The surface that the binder covered on the ribosomal silencing factor RsfS was a largely hydrophobic stretch of β-sheet dotted with acidic side chains, together with the adjoining loops and a helical region near the C-terminus. The binder was a 76-residue minibinder. All structures and outcomes here were computed predictions, not laboratory measurements.

Target sequence: MQGKALQEFVIDKIDDLKGQDIVTIDVQGKSSITDFMIICTGTSTRHVTSIAEHVEQESRAAGLMPLGIEGKSAADWVVVDLGDVIVHVMQEESRQLYELEKLWG

Starting binder sequence: SEEEEALRRYERILEIYEENPDLEFTEEEIREIKSLTLKVYRLWIKLYKKEGKPIPKEKAERMAKLNKRYREALQR

Modelled complex:
Amino acid sequence: MQGKALQEFVIDKIDDLKGQDIVTIDVQGKSSITDFMIICTGTSTRHVTSIAEHVEQESRAAGLMPLGIEGKSAADWVVVDLGDVIVHVMQEESRQLYELEKLWG
Amino acid sequence: SEEEEALRRYERILEIYEENPDLEFTEEEIREIKSLTLKVYRLWIKLYKKEGKPIPKEKAERMAKLNKRYREALQR
Repeated sequence: MQGKALQEFVIDKIDDLKGQDIVTIDVQGKSSITDFMIICTGTSTRHVTSIAEHVEQESRAAGLMPLGIEGKSAADWVVVDLGDVIVHVMQEESRQLYELEKLWG
Repeated sequence: SEEEEALRRYERILEIYEENPDLEFTEEEIREIKSLTLKVYRLWIKLYKKEGKPIPKEKAERMAKLNKRYREALQR
């Protein structure tokens, strides 16, 4: 599962748990560690963790082994590495602080 | 700071892997390397945003090459 299908899969899994403000950023050719970033907002540390774990587990069940997950202990910003896509699940404060969209804009 | 020291340590480890492209690693070792690249990525963003500076282009390019190598290795 790659490209557009992977992006749609991830968005669907975020929507399953009502992740908010989903944004996809194409970072191809911008010296990023991935091709696309998908960023969404969770309303609490528990919500952020649940979204990230759901994406991780459903990806594994669909046969796409996640390459890594980071940030679960603090859970203000959890990152799920799916290779071609990296998913950022963030609380609103962290999302505004780090402004990931501008780092590769 | 502790975060700056951790970043230097992680970057040094990744340099060793970068310098040894011919080494064969177990799947477990490759997953550890990928986890480390993700930790460095998050630390970069944290530290560079705290200082109000963009991520240096050279560091980003090096990390992207290393990450691509191990991403491909895990996908076989």

The binder's second helix lay across the sheet, from target Leu67 to Trp77 and Tyr98, and its third helix met the loops around target Ile33 and Gly83. A script chose the changes and applied them to the template, meaning the best design so far.

The first mutant was p.Tyr41Leu/p.Lys57Glu/p.Asn67Arg/p.Arg71Trp. In helix 2, Tyr41 had rested against target Ile33, His88 and Trp104. In helix 3, Lys57 had lacked a steady partner, Asn67 had hydrogen-bonded to the target's Ile33 backbone, and Arg71 had met target Leu67, Gly83 and Asp84. Predicted outcome: binder likely tighter than the starting design, so this became the template. Leu41 touched target Ile86, Glu57 hydrogen-bonded to target Ser32, and Trp71 lay against target Met65 and Leu67. Arg67 bonded to the backbone of target Ile33 and Gly83 and formed a salt bridge with Asp81. The new polar contacts plausibly helped, but no change was tested alone here.

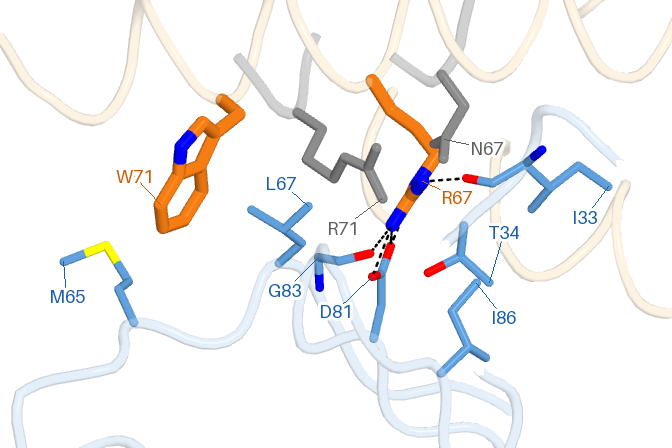
The p.Arg71Trp and p.Asn67Arg changes, with old side chains in gray, new ones in orange and target residues, including Ile33, Leu67 and Asp81, in blue. In every panel, a dashed line is a polar contact in that particular model; only those that persist from model to model count as bonds in the text.

Next came p.Arg42Ser/p.Ile45Met/p.Glu57Ile/p.Arg67Leu. In helix 2, Arg42 had covered target Trp77 and Val79, and Ile45 had touched target Trp77, Leu100, Leu103 and Trp104. Glu57 and Arg67 had made the polar contacts just described. For the modelled complex, this set was strongly affinity-reducing. The binder could not be placed reliably, so no new contacts could be read. Removing charged groups from both helices may have cost too many anchors at once.

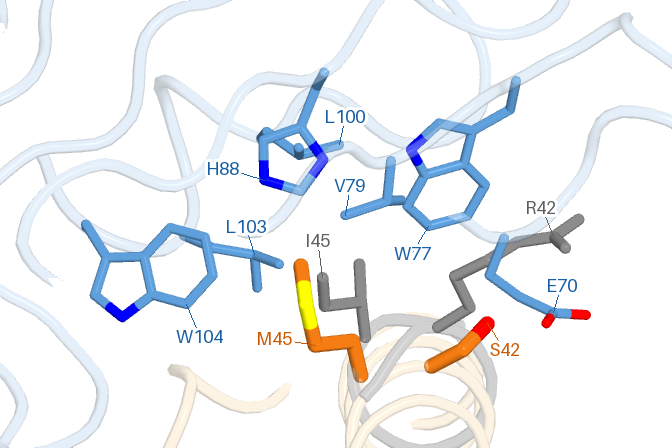
The p.Ile45Met and p.Arg42Ser changes, laid onto the template's pose near target Trp77, Val79 and Leu100.

The change p.Trp71Arg restored the original residue where tryptophan had lain against target Met65 and Leu67. The prediction was no gain, no loss, and Trp71 stayed. Arg71 touched target Leu67 and Gly83 and paired with Asp84. A salt bridge apparently served about as well as aromatic packing here, suggesting that the first mutant's gain arose elsewhere.

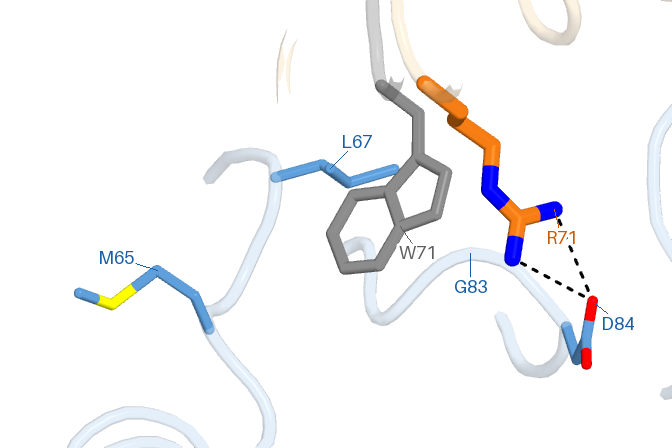
The p.Trp71Arg change beside target Met65, Leu67, Gly83 and Asp84.

In helix 2, p.Lys46Ile replaced a lysine that had leaned on target Trp77 and Tyr98. For this binder, the change was computed to be binding-neutral, and it was not kept. Ile46 touched the same rings, so the contact probably depended on the side chain's carbon atoms more than on its charge.

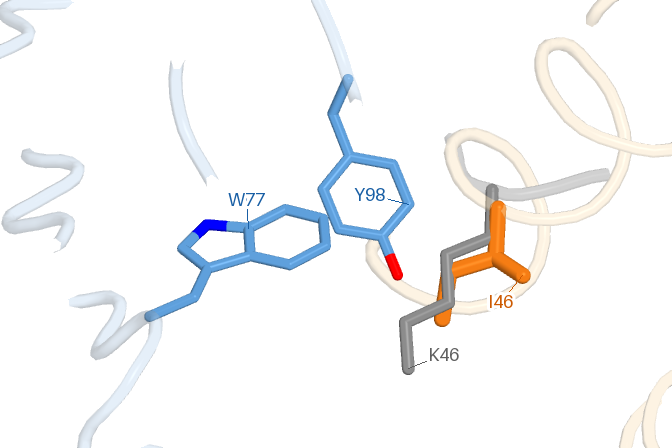
The p.Lys46Ile change beside target Trp77 and Tyr98.

The mutant p.Arg67Pro replaced the arginine linking helix 3 to target Ile33, Gly83 and Asp81. With this change, binding was expected to decrease sharply relative to the template. Pro67 held no steady contact, the binder shifted, and its Leu38 left target Gly68 and Ile69. Proline cannot donate hydrogen bonds and tends to distort helices, and both properties may have mattered.

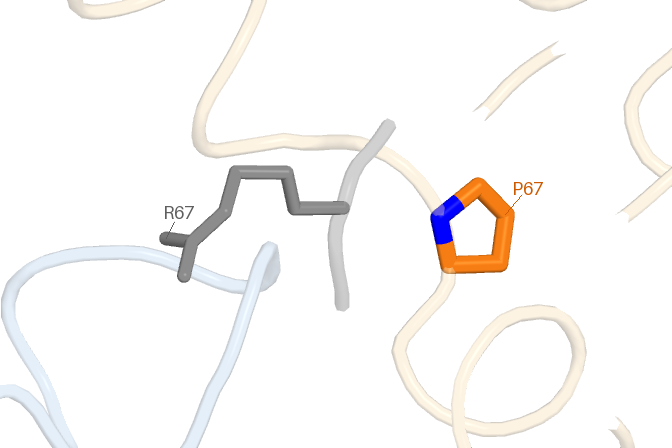
The p.Arg67Pro change, with the old binder laid onto the new pose and no target residue close enough to draw.

The change p.Glu61Lys reversed the charge of a helix 3 residue that had touched target Ser32. Following it, the target was predicted to be bound about as well as by the template, which was retained. Lys61 only grazed Ser32, suggesting a peripheral position with little preference for either charge.

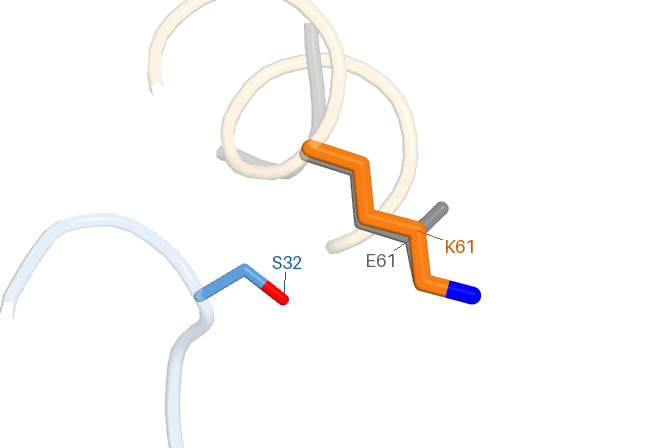
The p.Glu61Lys change beside target Ser32.

In p.Lys34Arg/p.Ala64Arg, the old helix 2 lysine had touched target Leu67, and the helix 3 alanine had touched target Ser32. Predicted outcome: binder likely tighter than the template, and both changes were carried forward. Arg34 lay against target Gly68. Arg64 stretched along target Ser32, Ile33 and Thr34, bonded to the Ser32 backbone, and formed salt bridges with Asp35 and Asp84. A long cationic side chain seemed well suited to acids that alanine could not reach, although its share of the gain was not isolated.

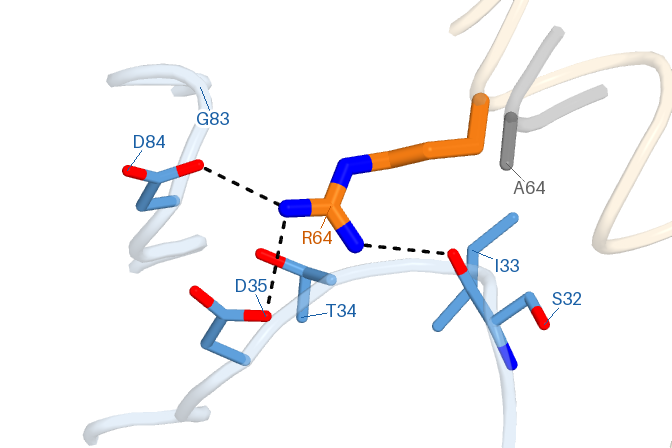
The p.Ala64Arg change among target Ser32, Ile33, Thr34, Asp35 and Asp84.

The next mutant was p.Arg34Val/p.Ile45Met/p.Lys49Met/p.Arg67His. Arg34 had touched target Gly68, and Ile45 had touched target Trp77 and Trp104. Lys49, late in helix 2, had met target Tyr98 and Glu99, while Arg67 had paired with target Asp81. In the modelled complex, the combination reduced affinity greatly. Val34 scarcely reached the target, whereas Met45 found target Met37, Trp77 and His88, and Met49 spread over target Tyr98, Glu99, Leu100 and Leu103. His67 hydrogen-bonded to target Asp81 but lacked arginine's backbone bonds. The added packing apparently could not offset the losses, which included the salt bridges from binder positions 49 and 67.

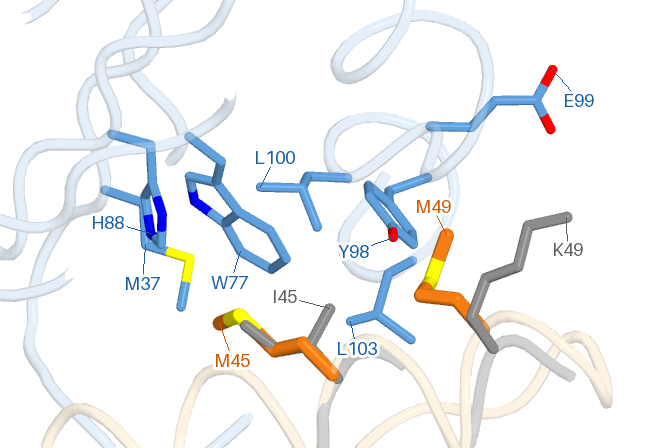
The p.Ile45Met and p.Lys49Met changes near target Met37, Trp77, His88, Tyr98 and Glu99.

The change p.Leu41Tyr returned tyrosine to a position where leucine had by then been touching target Ile33. This mutant was a keeper, predicted to bind the target better. Tyr41 fitted against target Ile33, Val79, Ile86 and His88 and hydrogen-bonded to that histidine. Its ring probably filled the hydrophobic patch more fully while its hydroxyl found a polar partner. Leucine may therefore have been a passenger in the first mutant.

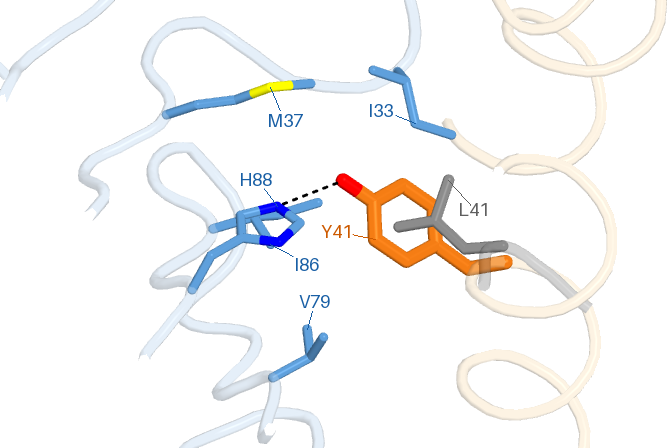
The p.Leu41Tyr change among target Ile33, Met37, Val79, Ile86 and His88.

Then came p.Ser35Val/p.Lys53Gly/p.Glu57Phe/p.Leu74Phe. Ser35 in helix 2 had hydrogen-bonded to target Glu70, and Lys53 in the following loop had brushed target Leu103. In helix 3, Glu57 had bonded to target Ser32, and Leu74 had touched target Leu67. For this binder, the set was predicted to hinder binding. Val35 and Gly53 made only glancing contact, Phe57 lay against target Lys30, and Phe74 stayed on target Leu67. The lost hydrogen bonds were a plausible cause, though a more flexible loop could also have contributed.

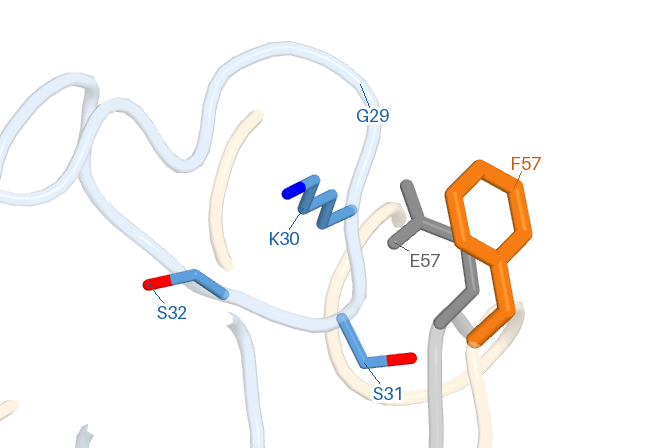
The p.Glu57Phe change beside target Gly29, Lys30, Ser31 and Ser32.

The mutant p.Arg42Met altered a residue that had lain over target Glu70, Trp77 and Val79. Once it was introduced, binding was expected to decrease relative to the template. Met42 touched the same residues, so its contacts alone did not explain the result. A positive charge near target Glu70 and Asp76 may have been useful even without a steady salt bridge.

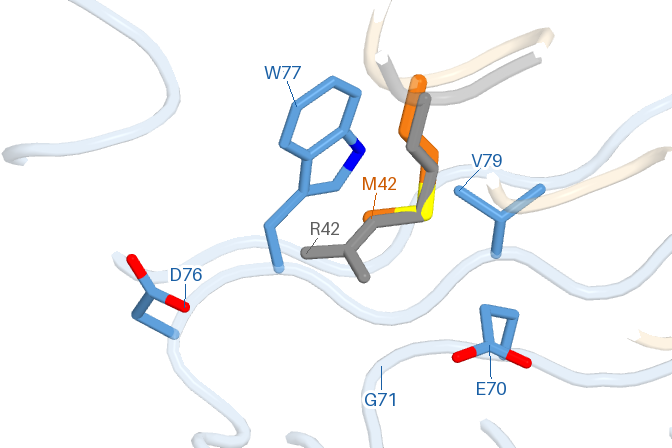
The p.Arg42Met change near target Glu70, Asp76, Trp77 and Val79.

The change p.Arg67Tyr put an aromatic ring where arginine had engaged target Ile33, Leu67, Asp81 and Gly83. Following it, the target was predicted to be bound far worse than by the template. No dependable arrangement of the complex emerged. Tyrosine could not supply the salt bridge, and its rigid ring may have fitted poorly between the target's loops.

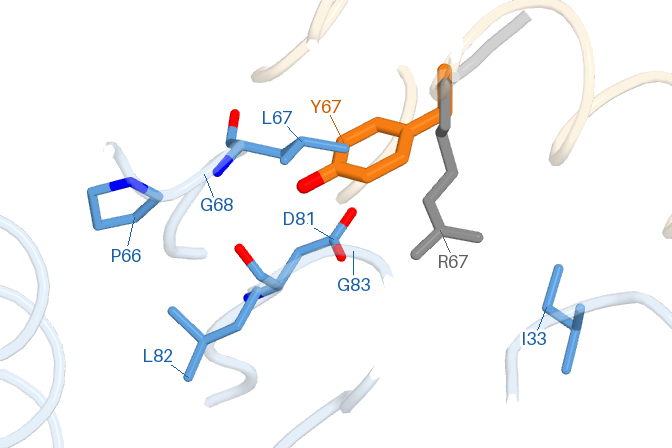
The p.Arg67Tyr change, laid onto the template's pose near target Ile33, Leu67, Asp81 and Gly83.

In helix 2, p.Tyr48Leu replaced a tyrosine that had made no lasting contact with the target. Predicted outcome: binder likely much looser than the template. Leu48 reached target Leu103, but binder Pro54 left target Trp104, Ala60 left target Ile33, and Arg64 lost its bond to the target's Ser32 backbone. These scattered losses suggested that Tyr48 supported the binder's own loop and third helix.

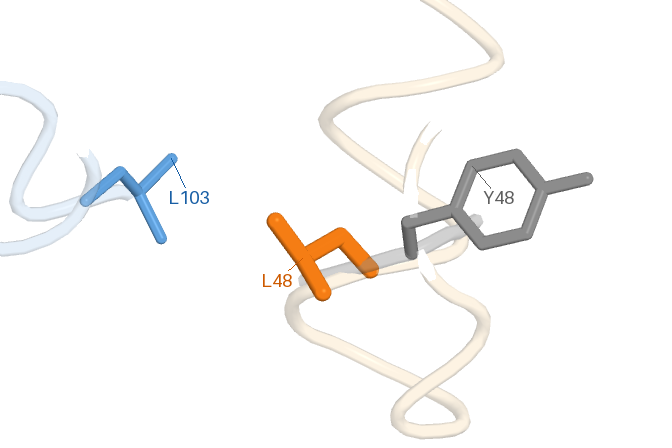
The p.Tyr48Leu change beside target Leu103.

The mutant p.Arg67Lys exchanged the arginine that had paired with target Asp81 and bonded to the Ile33 and Gly83 backbone. For the modelled complex, this was an affinity-neutral change, and Arg67 stayed. Lys67 kept the salt bridge and the bond to target Ile33, though not the bond to Gly83. Set beside proline and tyrosine, it pointed to a long, flexible, positive side chain as the main requirement.

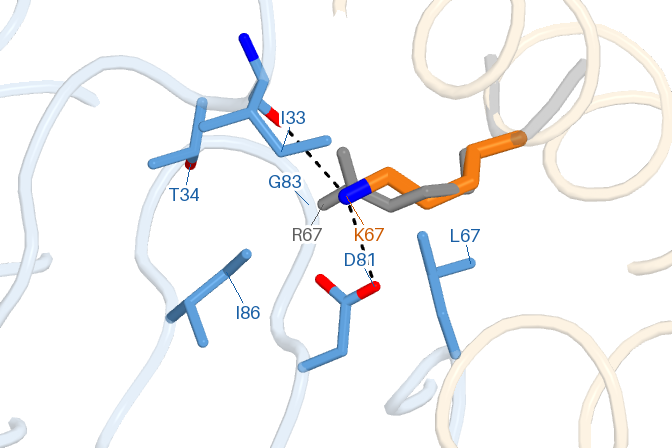
The p.Arg67Lys change near target Ile33, Leu67, Asp81 and Gly83.

In p.Arg42Lys/p.Ile45Pro/p.Lys49Ala/p.Pro54Glu, the changes ran along helix 2 into the loop. Arg42 had touched target Glu70, Trp77 and Val79, and Ile45 had touched target Trp77, Leu100 and Trp104. Lys49 and Pro54 had met target Tyr98 and Trp104, respectively. This mutant was dropped, being predicted to bind far worse. Its position on the target was too uncertain to interpret. A proline within helix 2 was a reasonable suspect, but the other changes could not be cleared.

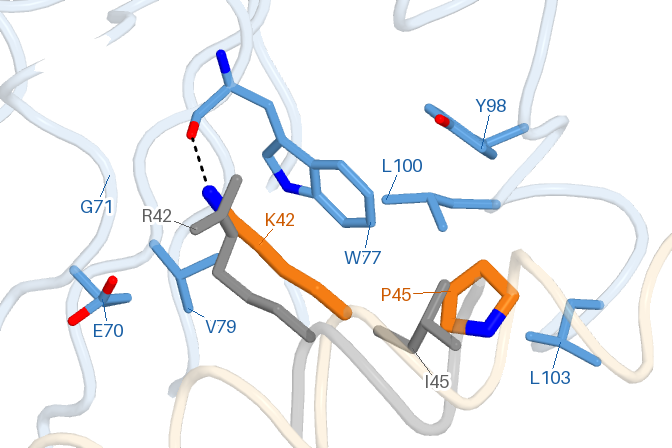
The p.Arg42Lys and p.Ile45Pro changes, laid onto the template's pose near target Glu70, Trp77, Tyr98 and Leu100.

The change p.Arg34Ser shortened a residue that had bonded to the backbone of target Pro66 and Leu67 and rested on Leu67, close to the like charge of target Arg60. For this binder, it was computed to hinder binding. Ser34 kept only the bond to the Leu67 backbone, and binder Glu57 lost its bond to the target's Ser32 backbone. Arginine's reach seemed to outweigh any repulsion.

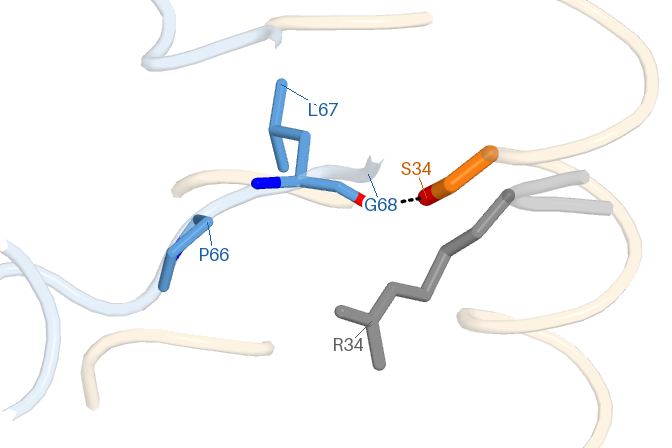
The p.Arg34Ser change beside target Pro66, Leu67 and Gly68.

In the binder's loop, p.Ile55Trp enlarged a residue that had touched target Trp104. With this change, binding was expected to increase relative to the template, and it was kept. Trp55 lay against target Ile33, Leu103 and Trp104 and hydrogen-bonded to Ser31. Binder Tyr48 gained contact with target Leu103 and binder Glu57 with target Ser31, while Ile45 and Pro54 left target Trp104. The broad indole probably helped by bridging the target's serine-bearing loop and its C-terminal helix.

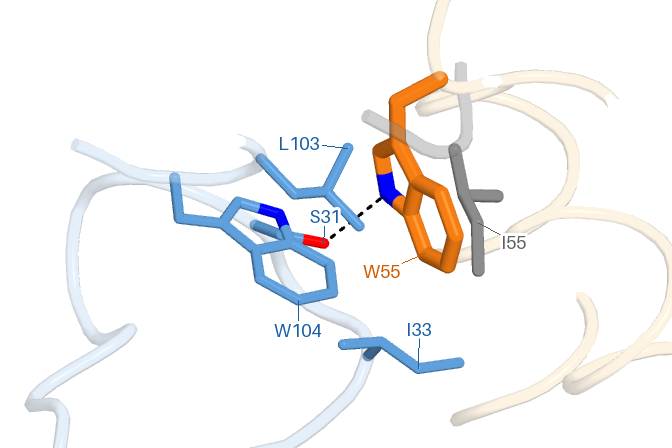
The p.Ile55Trp change among target Ser31, Ile33, Leu103 and Trp104.

That mutant was the best design overall, with a confidently modelled interface and far better predicted binding than the start. It carried p.Lys34Arg/p.Ile55Trp/p.Lys57Glu/p.Ala64Arg/p.Asn67Arg/p.Arg71Trp.

Final binder sequence: SEEEEALRRYERILEIYEENPDLEFTEEEIREIRSLTLKVYRLWIKLYKKEGKPWPEEKAERMRKLRKRYWEALQR

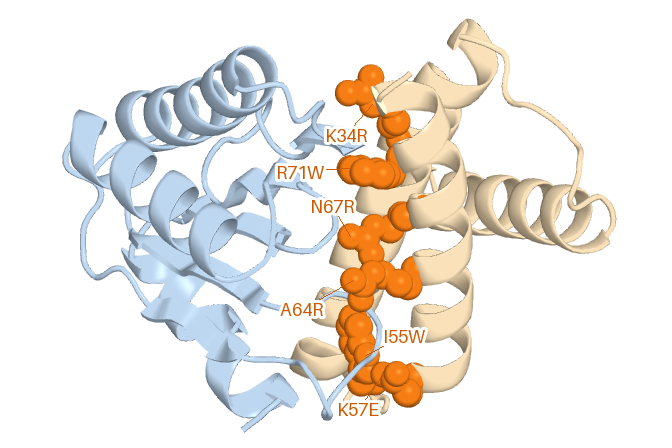
The whole final complex, with the target pale blue, the binder pale orange and side chains that differ from the start as orange spheres.

The predictions favored a binder with a hydrophobic center and long cationic side chains around it. Binder Leu38, Tyr41 and Ile45 covered the target's sheet and nearby nonpolar residues, with tyrosine preferred to leucine at 41, and tryptophan was preferred to isoleucine at loop position 55. Position 67 called for arginine or lysine facing target Asp81, while arginine did better than serine at 34 and methionine at 42. Arg64, facing target Asp35 and Asp84, and Glu57, bonded to target Ser31 and Ser32, also appeared favorable, though they were tested only alongside other changes. Binder positions 46, 61 and 71 tolerated the alternatives tried. The predictions disfavored proline in the contacting helices, uncharged replacements at 67, trading polar anchors for hydrophobic bulk, and shrinking Tyr48 to leucine, even when that tyrosine had no steady contact with the target.